Biochemist: The target is the Arm DNA-binding domain-containing protein from Alistipes: MKRTTFSVVFFCKKTKLTKKGTAPIYARITTSGRSTEIYTQCRIEPEHWNQRLERCMLRDPVSTQINGILATYRTNILAAYG

The starting antibody Fv, with its heavy chain (HC) and light chain (LC) each numbered sequentially, is: VH: QVQLVQSGAEVKKPGSSVKVSCKASGGTLNAPIISWVRQAPGQGLEWMGWILSNNGNTNYAQKFQGRVIITADESSNTAYMELNSLKSEDTAVYYCAKLQFKFDFKDPEIDNDLGYIWGQGTMVTVSS VL: DIVLTQTPLSLPVSLGDQASISCRSSQSLVQYDGFTYLHWYLQKPGQSPKLLIYKVSNRASGVPDRFSGSGSGTDFTLKISRVEAEDLGVYFCSQTLYLFRMTFGAGTKLELK

Predicted structure:
Amino acid sequence: MKRTTFSVVFFCKKTKLTKKGTAPIYARITTSGRSTEIYTQCRIEPEHWNQRLERCMLRDPVSTQINGILATYRTNILAAYG
Amino acid sequence: QVQLVQSGAEVKKPGSSVKVSCKASGGTLNAPIISWVRQAPGQGLEWMGWILSNNGNTNYAQKFQGRVIITADESSNTAYMELNSLKSEDTAVYYCAKLQFKFDFKDPEIDNDLGYIWGQGTMVTVSS
Amino acid sequence: DIVLTQTPLSLPVSLGDQASISCRSSQSLVQYDGFTYLHWYLQKPGQSPKLLIYKVSNRASGVPDRFSGSGSGTDFTLKISRVEAEDLGVYFCSQTLYLFRMTFGAGTKLELK
Repeated sequence: MKRTTFSVVFFCKKTKLTKKGTAPIYARITTSGRSTEIYTQCRIEPEHWNQRLERCMLRDPVSTQINGILATYRTNILAAYG
Repeated sequence: QVQLVQSGAEVKKPGSSVKVSCKASGGTLNAPIISWVRQAPGQGLEWMGWILSNNGNTNYAQKFQGRVIITADESSNTAYMELNSLKSEDTAVYYCAKLQFKFDFKDPEIDNDLGYIWGQGTMVTVSS
Repeated sequence: DIVLTQTPLSLPVSLGDQASISCRSSQSLVQYDGFTYLHWYLQKPGQSPKLLIYKVSNRASGVPDRFSGSGSGTDFTLKISRVEAEDLGVYFCSQTLYLFRMTFGAGTKLELK
């Protein structure tokens, strides 16, 4: 496909760490040099987040739900752009 | 435009189970989150849980944990809610609701994460 | 779970009246993104709920500007500046603060005197 620049990156925003030790997970959507960040309604301890894989690394039920939610965001963002 | 069409009304005896279906029409069930909400006659709305259609993960309200099973079948575009060990208090209209993400890349300041599409509801009556 | 308490439970009005419905949350609904995840629905007789206001004060598509939402943290208000017959029904506040889990207020029935 020939397109302008487009990317979706999930990241843990460590600058918003709470006293409980969790940080929110955002989707950064960049298109044509402009970007926006969408809060995913998920948060995780940063030490359990793998930025290269853009995933929670724990296998407990909450982490599995979080990874599923992030995959859903990616699918829907890509479909809307497409 | 996607519509959610639910199965018809059911009458059940106490102690039995009910399985309500919710089929996406005019689109796919390939929705991020499908929630189930019920409403007893003359009463408020009560969230039961949700399913992620992409991997089958569920999240149940504490009140229904152990009695509710939410499933989805992507090949038939249908989600299901099964409620076991029915009591008269489970008499209600049961709704499915699909979360639909909307993303507008021309105006990135628009809020892109709200939009439930609701089914028409399924009346389940539990009586002896 | 987060508890939402609505008052009043019944609100008799005459057409043209201003109406005000309150929702109080057992905990703050403010999220790390600075948004507050409190929403309002209207359920007309025989229909499924329909979204009116999302994130405190944003009107959903097609919702008339006579509807307005306000509030902060734990205390929220829905106002209708001039009640019309089509506004009659039950109003629910709802929250979606964490992992898309939902709770609802008990509802406020807007009805003719």

Structural biologist: Every structure and binding outcome here is computed, not measured.

Biochemist: What does HC p.Phe105Tyr do in CDR-H3?

Structural biologist: It is expected to hurt. Phe105 rests against the target's Phe6, Ala80 and Tyr81, while the mutant cannot be placed reliably. A hydroxyl may be unwelcome on this largely nonpolar patch.

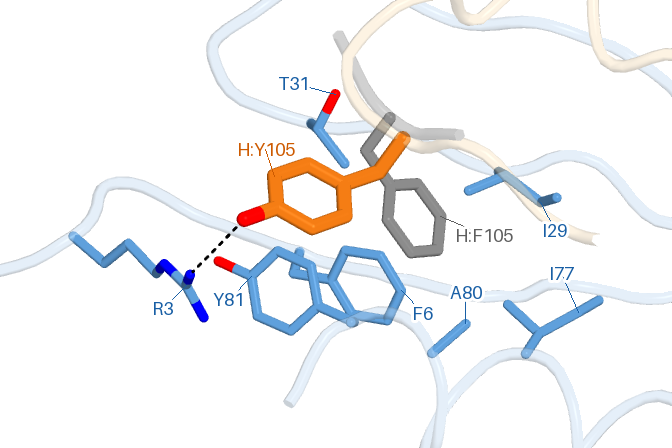
HC p.Phe105Tyr near target Phe6, Ala80 and Tyr81, with the old side chain gray, the new orange and target residues blue. Dashes in these pictures mark polar contacts in a single prediction; the text counts only contacts that most of the models share.

Biochemist: And HC p.Phe105Leu with LC p.Phe100Ser, in CDR-L3?

Structural biologist: Predicted affinity decreases sharply, and no dependable pose emerges. LC Phe100 normally covers target Gln41, Ile69 and Tyr73. Both edits remove an aromatic ring from the interface, so either could be responsible.

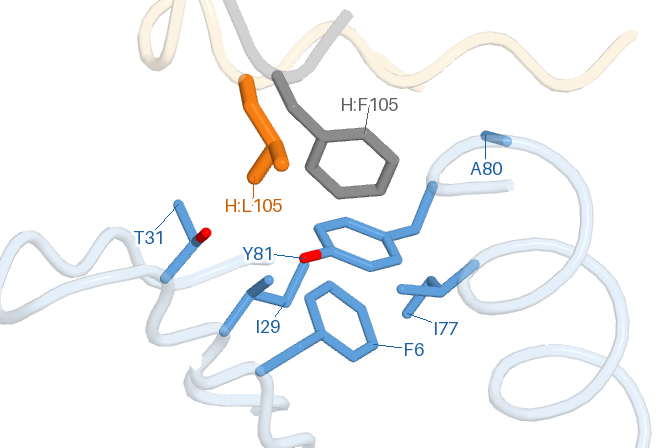
HC p.Phe105Leu among target Phe6, Ile29, Ala80 and Tyr81.

Biochemist: What about HC p.Phe101Tyr, in CDR-H3?

Structural biologist: It scores below the current lead, still the starting design. Phe101 lies against Tyr73 and Asn76 on a target helix. The mutant docks differently, with Tyr101 at target Pro61, suggesting the original site accommodates the hydroxyl poorly.

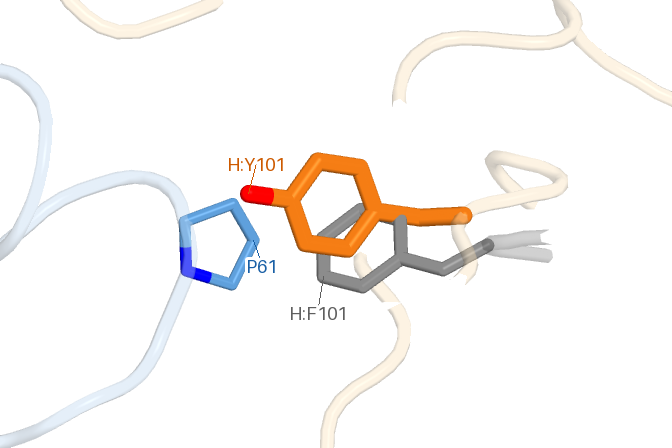
HC p.Phe101Tyr and target Pro61, with the old binder laid onto the new pose.

Biochemist: How do HC p.Asn55Asp, in CDR-H2, and LC p.Leu99Ser, in CDR-L3, fare together?

Structural biologist: The pair is predicted to be harmful, and its placement is uncertain. Asn55 only grazes target Gly68, while Leu99 hydrogen-bonds to target Gln41, backbone to backbone. Serine could keep that bond, so the added charge or lost nonpolar bulk may be the cost.

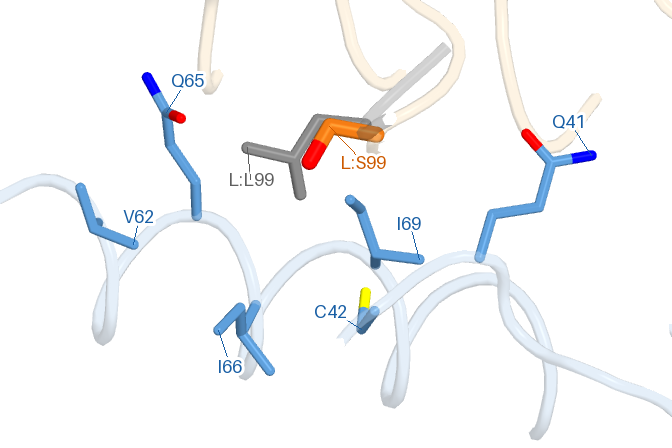
LC p.Leu99Ser near target Gln41, Cys42 and Ile69.

Biochemist: And HC p.Leu52Lys, in CDR-H2, with HC p.Phe103Tyr, in CDR-H3?

Structural biologist: They are expected to hurt badly. Leu52 meets target Gly68 and Ile69, and Phe103 nestles among target Ile29, Ile38, Ile77 and Ala80. The mutant has no convincing pose, plausibly because both edits bring polar groups to greasy surfaces.

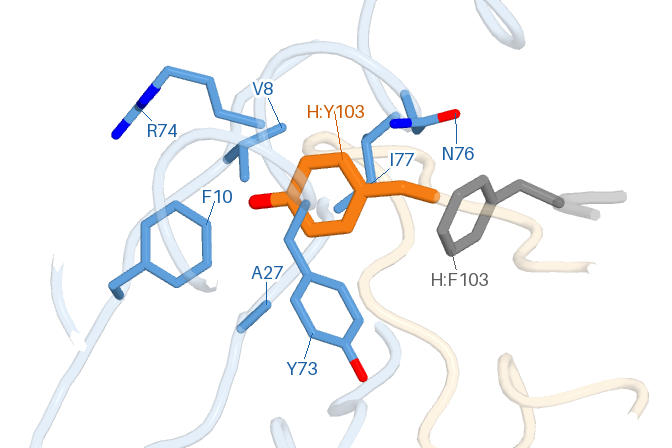
HC p.Phe103Tyr near target Tyr73 and Ile77, with the variant laid onto the earlier pose.

Biochemist: What happens with HC p.Ala31Gly, in CDR-H1, plus LC p.Leu97Tyr, in CDR-L3?

Structural biologist: Predicted affinity increases, making this the current lead. Gly31 brushes target Thr72 and Asn76, where alanine had no stable contact. Tyr97 skims target Gln41, as leucine did, and also Arg43. Meanwhile HC Pro32 leaves target Thr72, and LC Asp33 loses its packing and backbone hydrogen bond with target Tyr26. These contacts don't explain the gain.

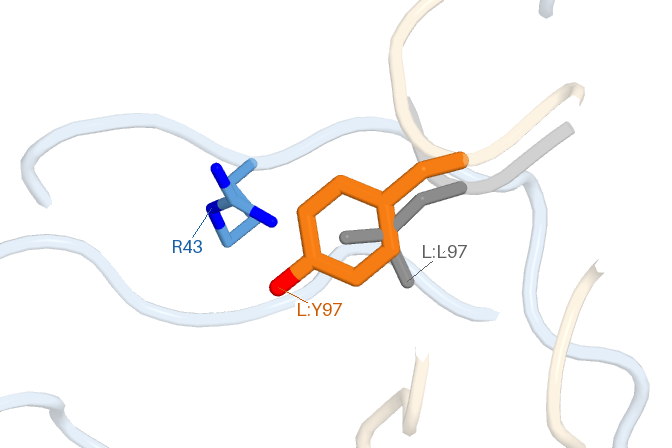
LC p.Leu97Tyr beside target Arg43.

Biochemist: What of LC p.Asp33Phe, in CDR-L1, with LC p.Tyr98Arg, in CDR-L3?

Structural biologist: That mutant scores far below the current lead and cannot be docked with confidence. Asp33 lies against target Tyr39, and Tyr98 against target Arg43. Facing arginine with arginine could be repulsive, though the bulky Phe33 may also contribute.

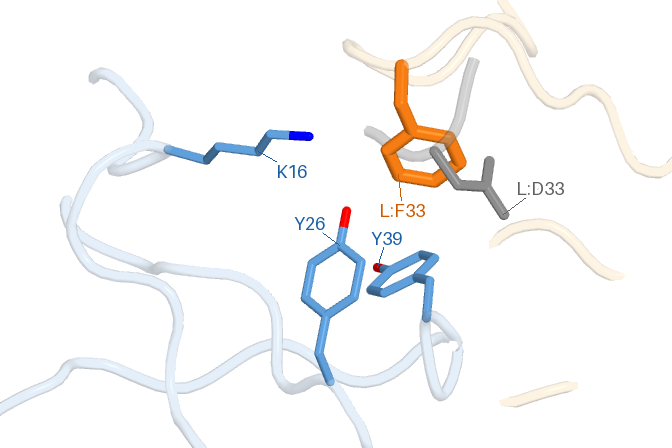
LC p.Asp33Phe near target Lys16, Tyr26 and Tyr39, with the variant laid onto the earlier pose.

Biochemist: And HC p.Asn57Ile, in CDR-H2?

Structural biologist: It is predicted to be helpful and is carried forward. Asparagine hardly reaches target Thr64 and Gly68, whereas isoleucine settles against Thr64 and Gln65. Its branched hydrocarbon probably fits the nonpolar parts of those helix side chains.

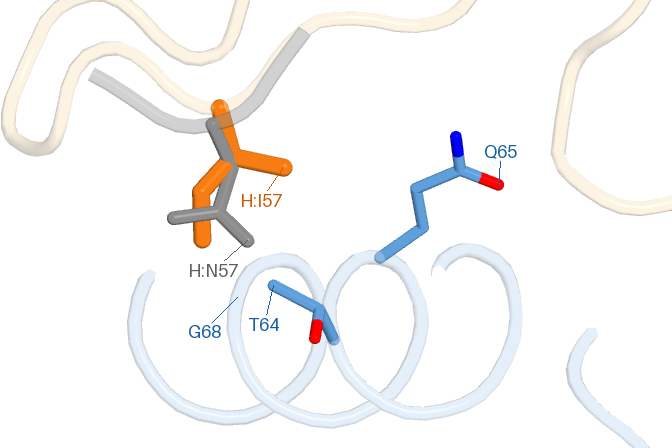
HC p.Asn57Ile with target Thr64, Gln65 and Gly68.

Biochemist: How about HC p.Phe101Met?

Structural biologist: It scores above the current lead and replaces it. Methionine keeps the contact with target Tyr73 but gives up Asn76, and HC Phe103 now reaches Tyr73 too. A flexible nonpolar chain may leave that neighbor room which phenylalanine or tyrosine would not.

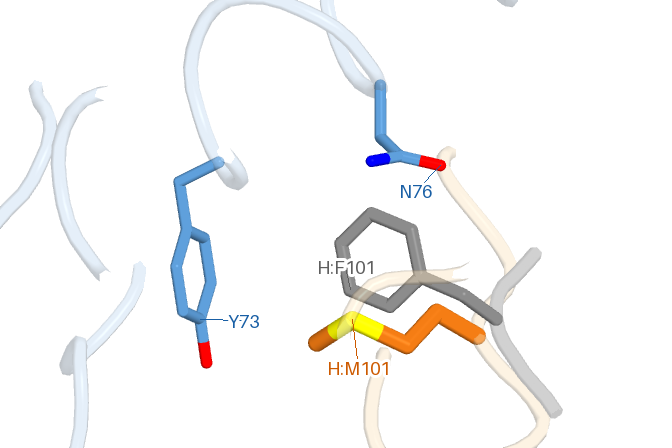
HC p.Phe101Met beside target Tyr73 and Asn76.

Biochemist: What does HC p.Ile57Phe do alongside LC p.Phe100His?

Structural biologist: Predicted affinity decreases steeply, with no trustworthy pose. Phenylalanine may be too large for isoleucine's place on target Thr64 and Gln65, and histidine too polar to replace Phe100 against target Ile69 and Tyr73. The effects cannot be separated.

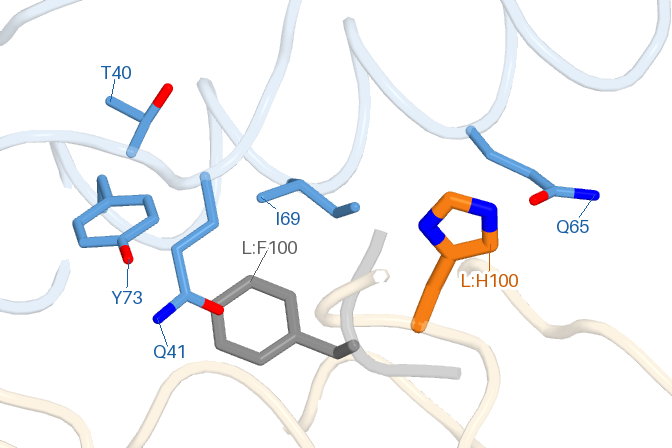
LC p.Phe100His near target Gln41, Ile69 and Tyr73.

Biochemist: And HC p.Asn30Gly, in CDR-H1?

Structural biologist: It is predicted to be harmless but no improvement, so the current lead stays. Asparagine only brushes target Thr75 and Asn76, and glycine makes no lasting contact. That touch seems dispensable.

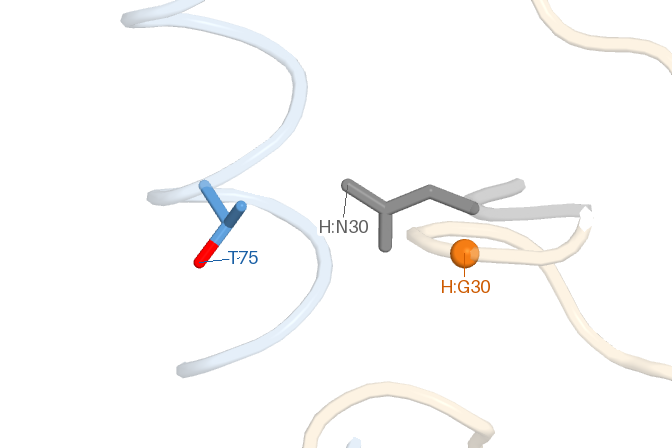
HC p.Asn30Gly near target Thr75.

Biochemist: What about HC p.Ile57Phe with HC p.Asn59Thr, both in CDR-H2?

Structural biologist: They are predicted to be very harmful. Thr59 preserves asparagine's hydrogen bond and packing with target Gln65. However, Phe57 retains only target Thr64, and HC Thr58 loses its backbone hydrogen bond to Gln65. The ring may displace the loop, although Phe57 never appears alone.

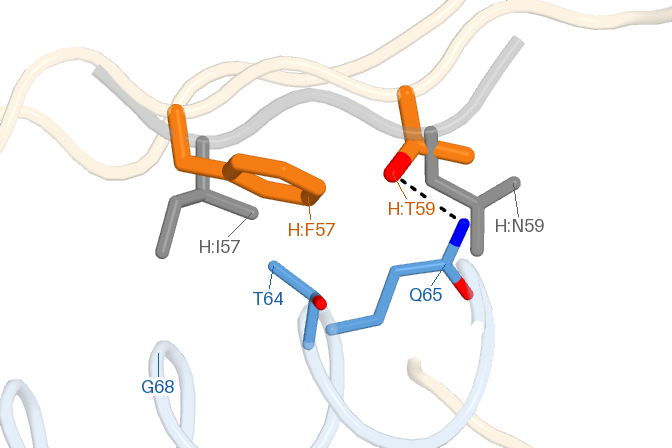
HC p.Ile57Phe and HC p.Asn59Thr with target Thr64, Gln65 and Gly68.

Biochemist: And HC p.Asn30Asp with HC p.Leu52Ile?

Structural biologist: The combination is expected to hurt. Asp30 loses the faint touch on target Thr75 and Asn76, while Ile52 keeps target Gly68 and Ile69 and adds Thr72. Glycine lost the same touch harmlessly, so the contacts give no clear explanation.

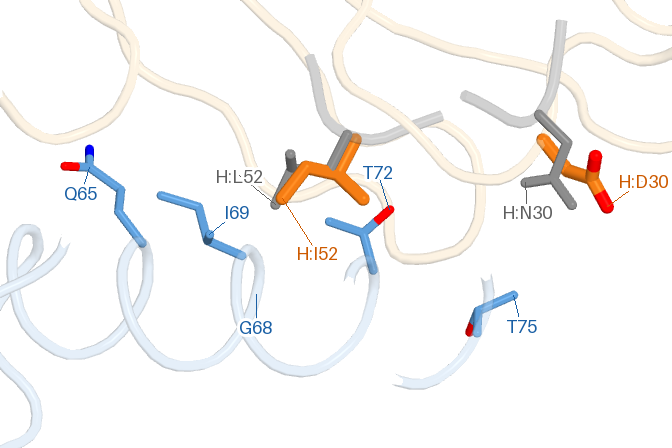
HC p.Leu52Ile and HC p.Asn30Asp near target Gly68, Ile69, Thr72 and Thr75.

Biochemist: How does HC p.Phe103Gln fare?

Structural biologist: It scores far below the current lead. Phe103 is now wedged among target Ile38, Tyr73, Asn76 and Ile77. Glutamine holds no stable contact, and the antibody docks differently, suggesting that the nonpolar ring anchors the pose.

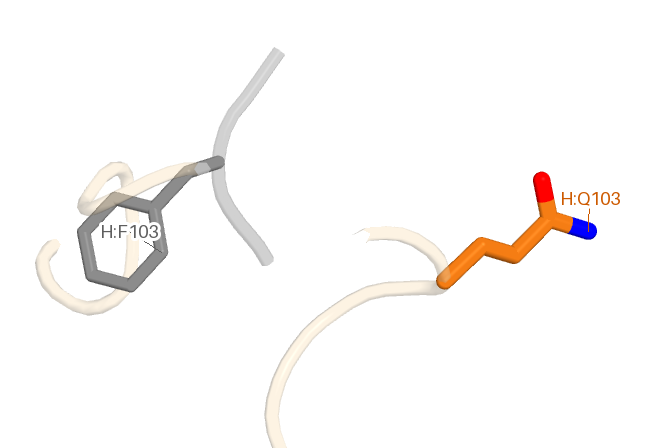
HC p.Phe103Gln, with the old binder laid onto the new pose and no target residue close enough to draw.

Biochemist: What does HC p.Phe105Tyr do in the current lead?

Structural biologist: Predicted affinity decreases again, this time greatly. Phe105 here contacts target Phe6, Ile29, Ile77, Ala80 and Tyr81. Tyrosine keeps none of these steadily, and the pose shifts. Burying an unpaired hydroxyl would plausibly be costly in both backgrounds.

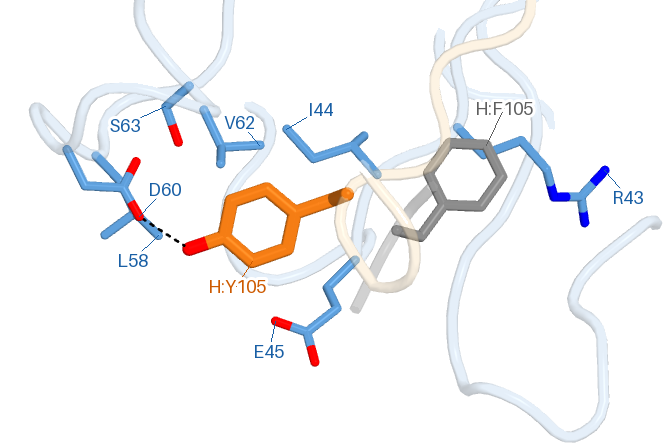
HC p.Phe105Tyr near target Arg43, Ile44 and Leu58, with the old binder laid onto the new pose.

Biochemist: And LC p.Tyr97Gly?

Structural biologist: It scores level with the current lead and is not kept. Tyr97 by now hydrogen-bonds to target Arg43, whereas glycine just grazes Gln41. LC Tyr98 gains packing on target Cys42 and a hydrogen bond to Arg43's backbone. HC Pro108 replaces HC Ile110 against target Thr36, and HC Asn59 loses its hydrogen bond to target Gln65. Gains and losses apparently cancel.

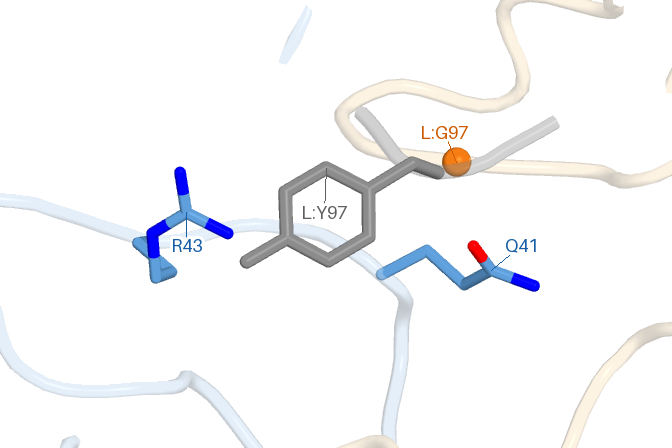
LC p.Tyr97Gly beside target Gln41 and Arg43.

Biochemist: What about HC p.Pro108Glu, in CDR-H3, with LC p.Tyr32Phe, in CDR-L1?

Structural biologist: They are expected to help, and both are kept. Proline scarcely meets target Thr36, while glutamate forms a salt bridge with Arg34 on a target strand. Phe32 retains tyrosine's backbone hydrogen bonds to target Lys16 and Tyr26 and its packing on Lys16, Thr18, Pro24, Tyr39 and Arg43. HC Phe105 also gains target Thr31. The salt bridge is an attractive explanation, but neither edit is isolated.

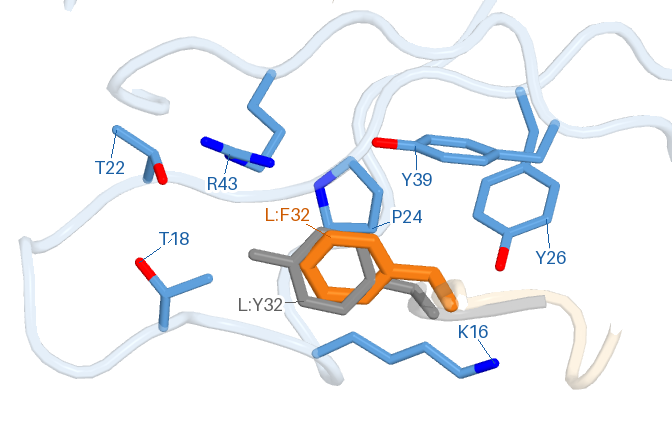
LC p.Tyr32Phe among target Lys16, Thr18, Pro24, Tyr26, Tyr39 and Arg43.

Biochemist: Which design comes out best overall?

Structural biologist: That one, which scores far above the start and has a confidently predicted interface. It carries HC p.Ala31Gly, p.Asn57Ile, p.Phe101Met and p.Pro108Glu, plus LC p.Tyr32Phe and p.Leu97Tyr: VH: QVQLVQSGAEVKKPGSSVKVSCKASGGTLNGPIISWVRQAPGQGLEWMGWILSNNGITNYAQKFQGRVIITADESSNTAYMELNSLKSEDTAVYYCAKLQMKFDFKDEEIDNDLGYIWGQGTMVTVSS VL: DIVLTQTPLSLPVSLGDQASISCRSSQSLVQFDGFTYLHWYLQKPGQSPKLLIYKVSNRASGVPDRFSGSGSGTDFTLKISRVEAEDLGVYFCSQTYYLFRMTFGAGTKLELK

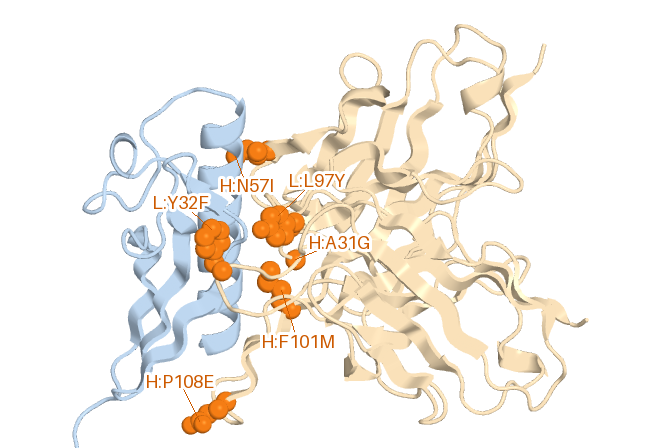
The whole final complex, with the target pale blue, the binder pale orange and side chains that differ from the start as orange spheres.

Biochemist: So what does this target want from a binder?

Structural biologist: The predictions favor phenylalanines at HC 103 and 105, against the nonpolar surface around target Phe6, Ile29, Ile38 and Ile77, with flexible methionine at HC 101 beside target Tyr73. Along the target helix from Thr64 to Ile69, they favor isoleucine at HC 57, supported by HC Trp50 and Leu52 and by hydrogen bonds from HC Thr58 and Asn59.

On less direct evidence, they favor aromatic rings at LC 32, 98 and 100, the backbone bond from LC Leu99 to target Gln41, and an acidic HC 108 facing target Arg34. HC 30 and LC 97 tolerate glycine.

They disfavor tyrosine at HC 101 or 105 and glutamine at HC 103. Judging only from paired edits, they also argue against phenylalanine at HC 57, polar residues at HC 52 or LC 100, and a positive charge opposite target Arg43.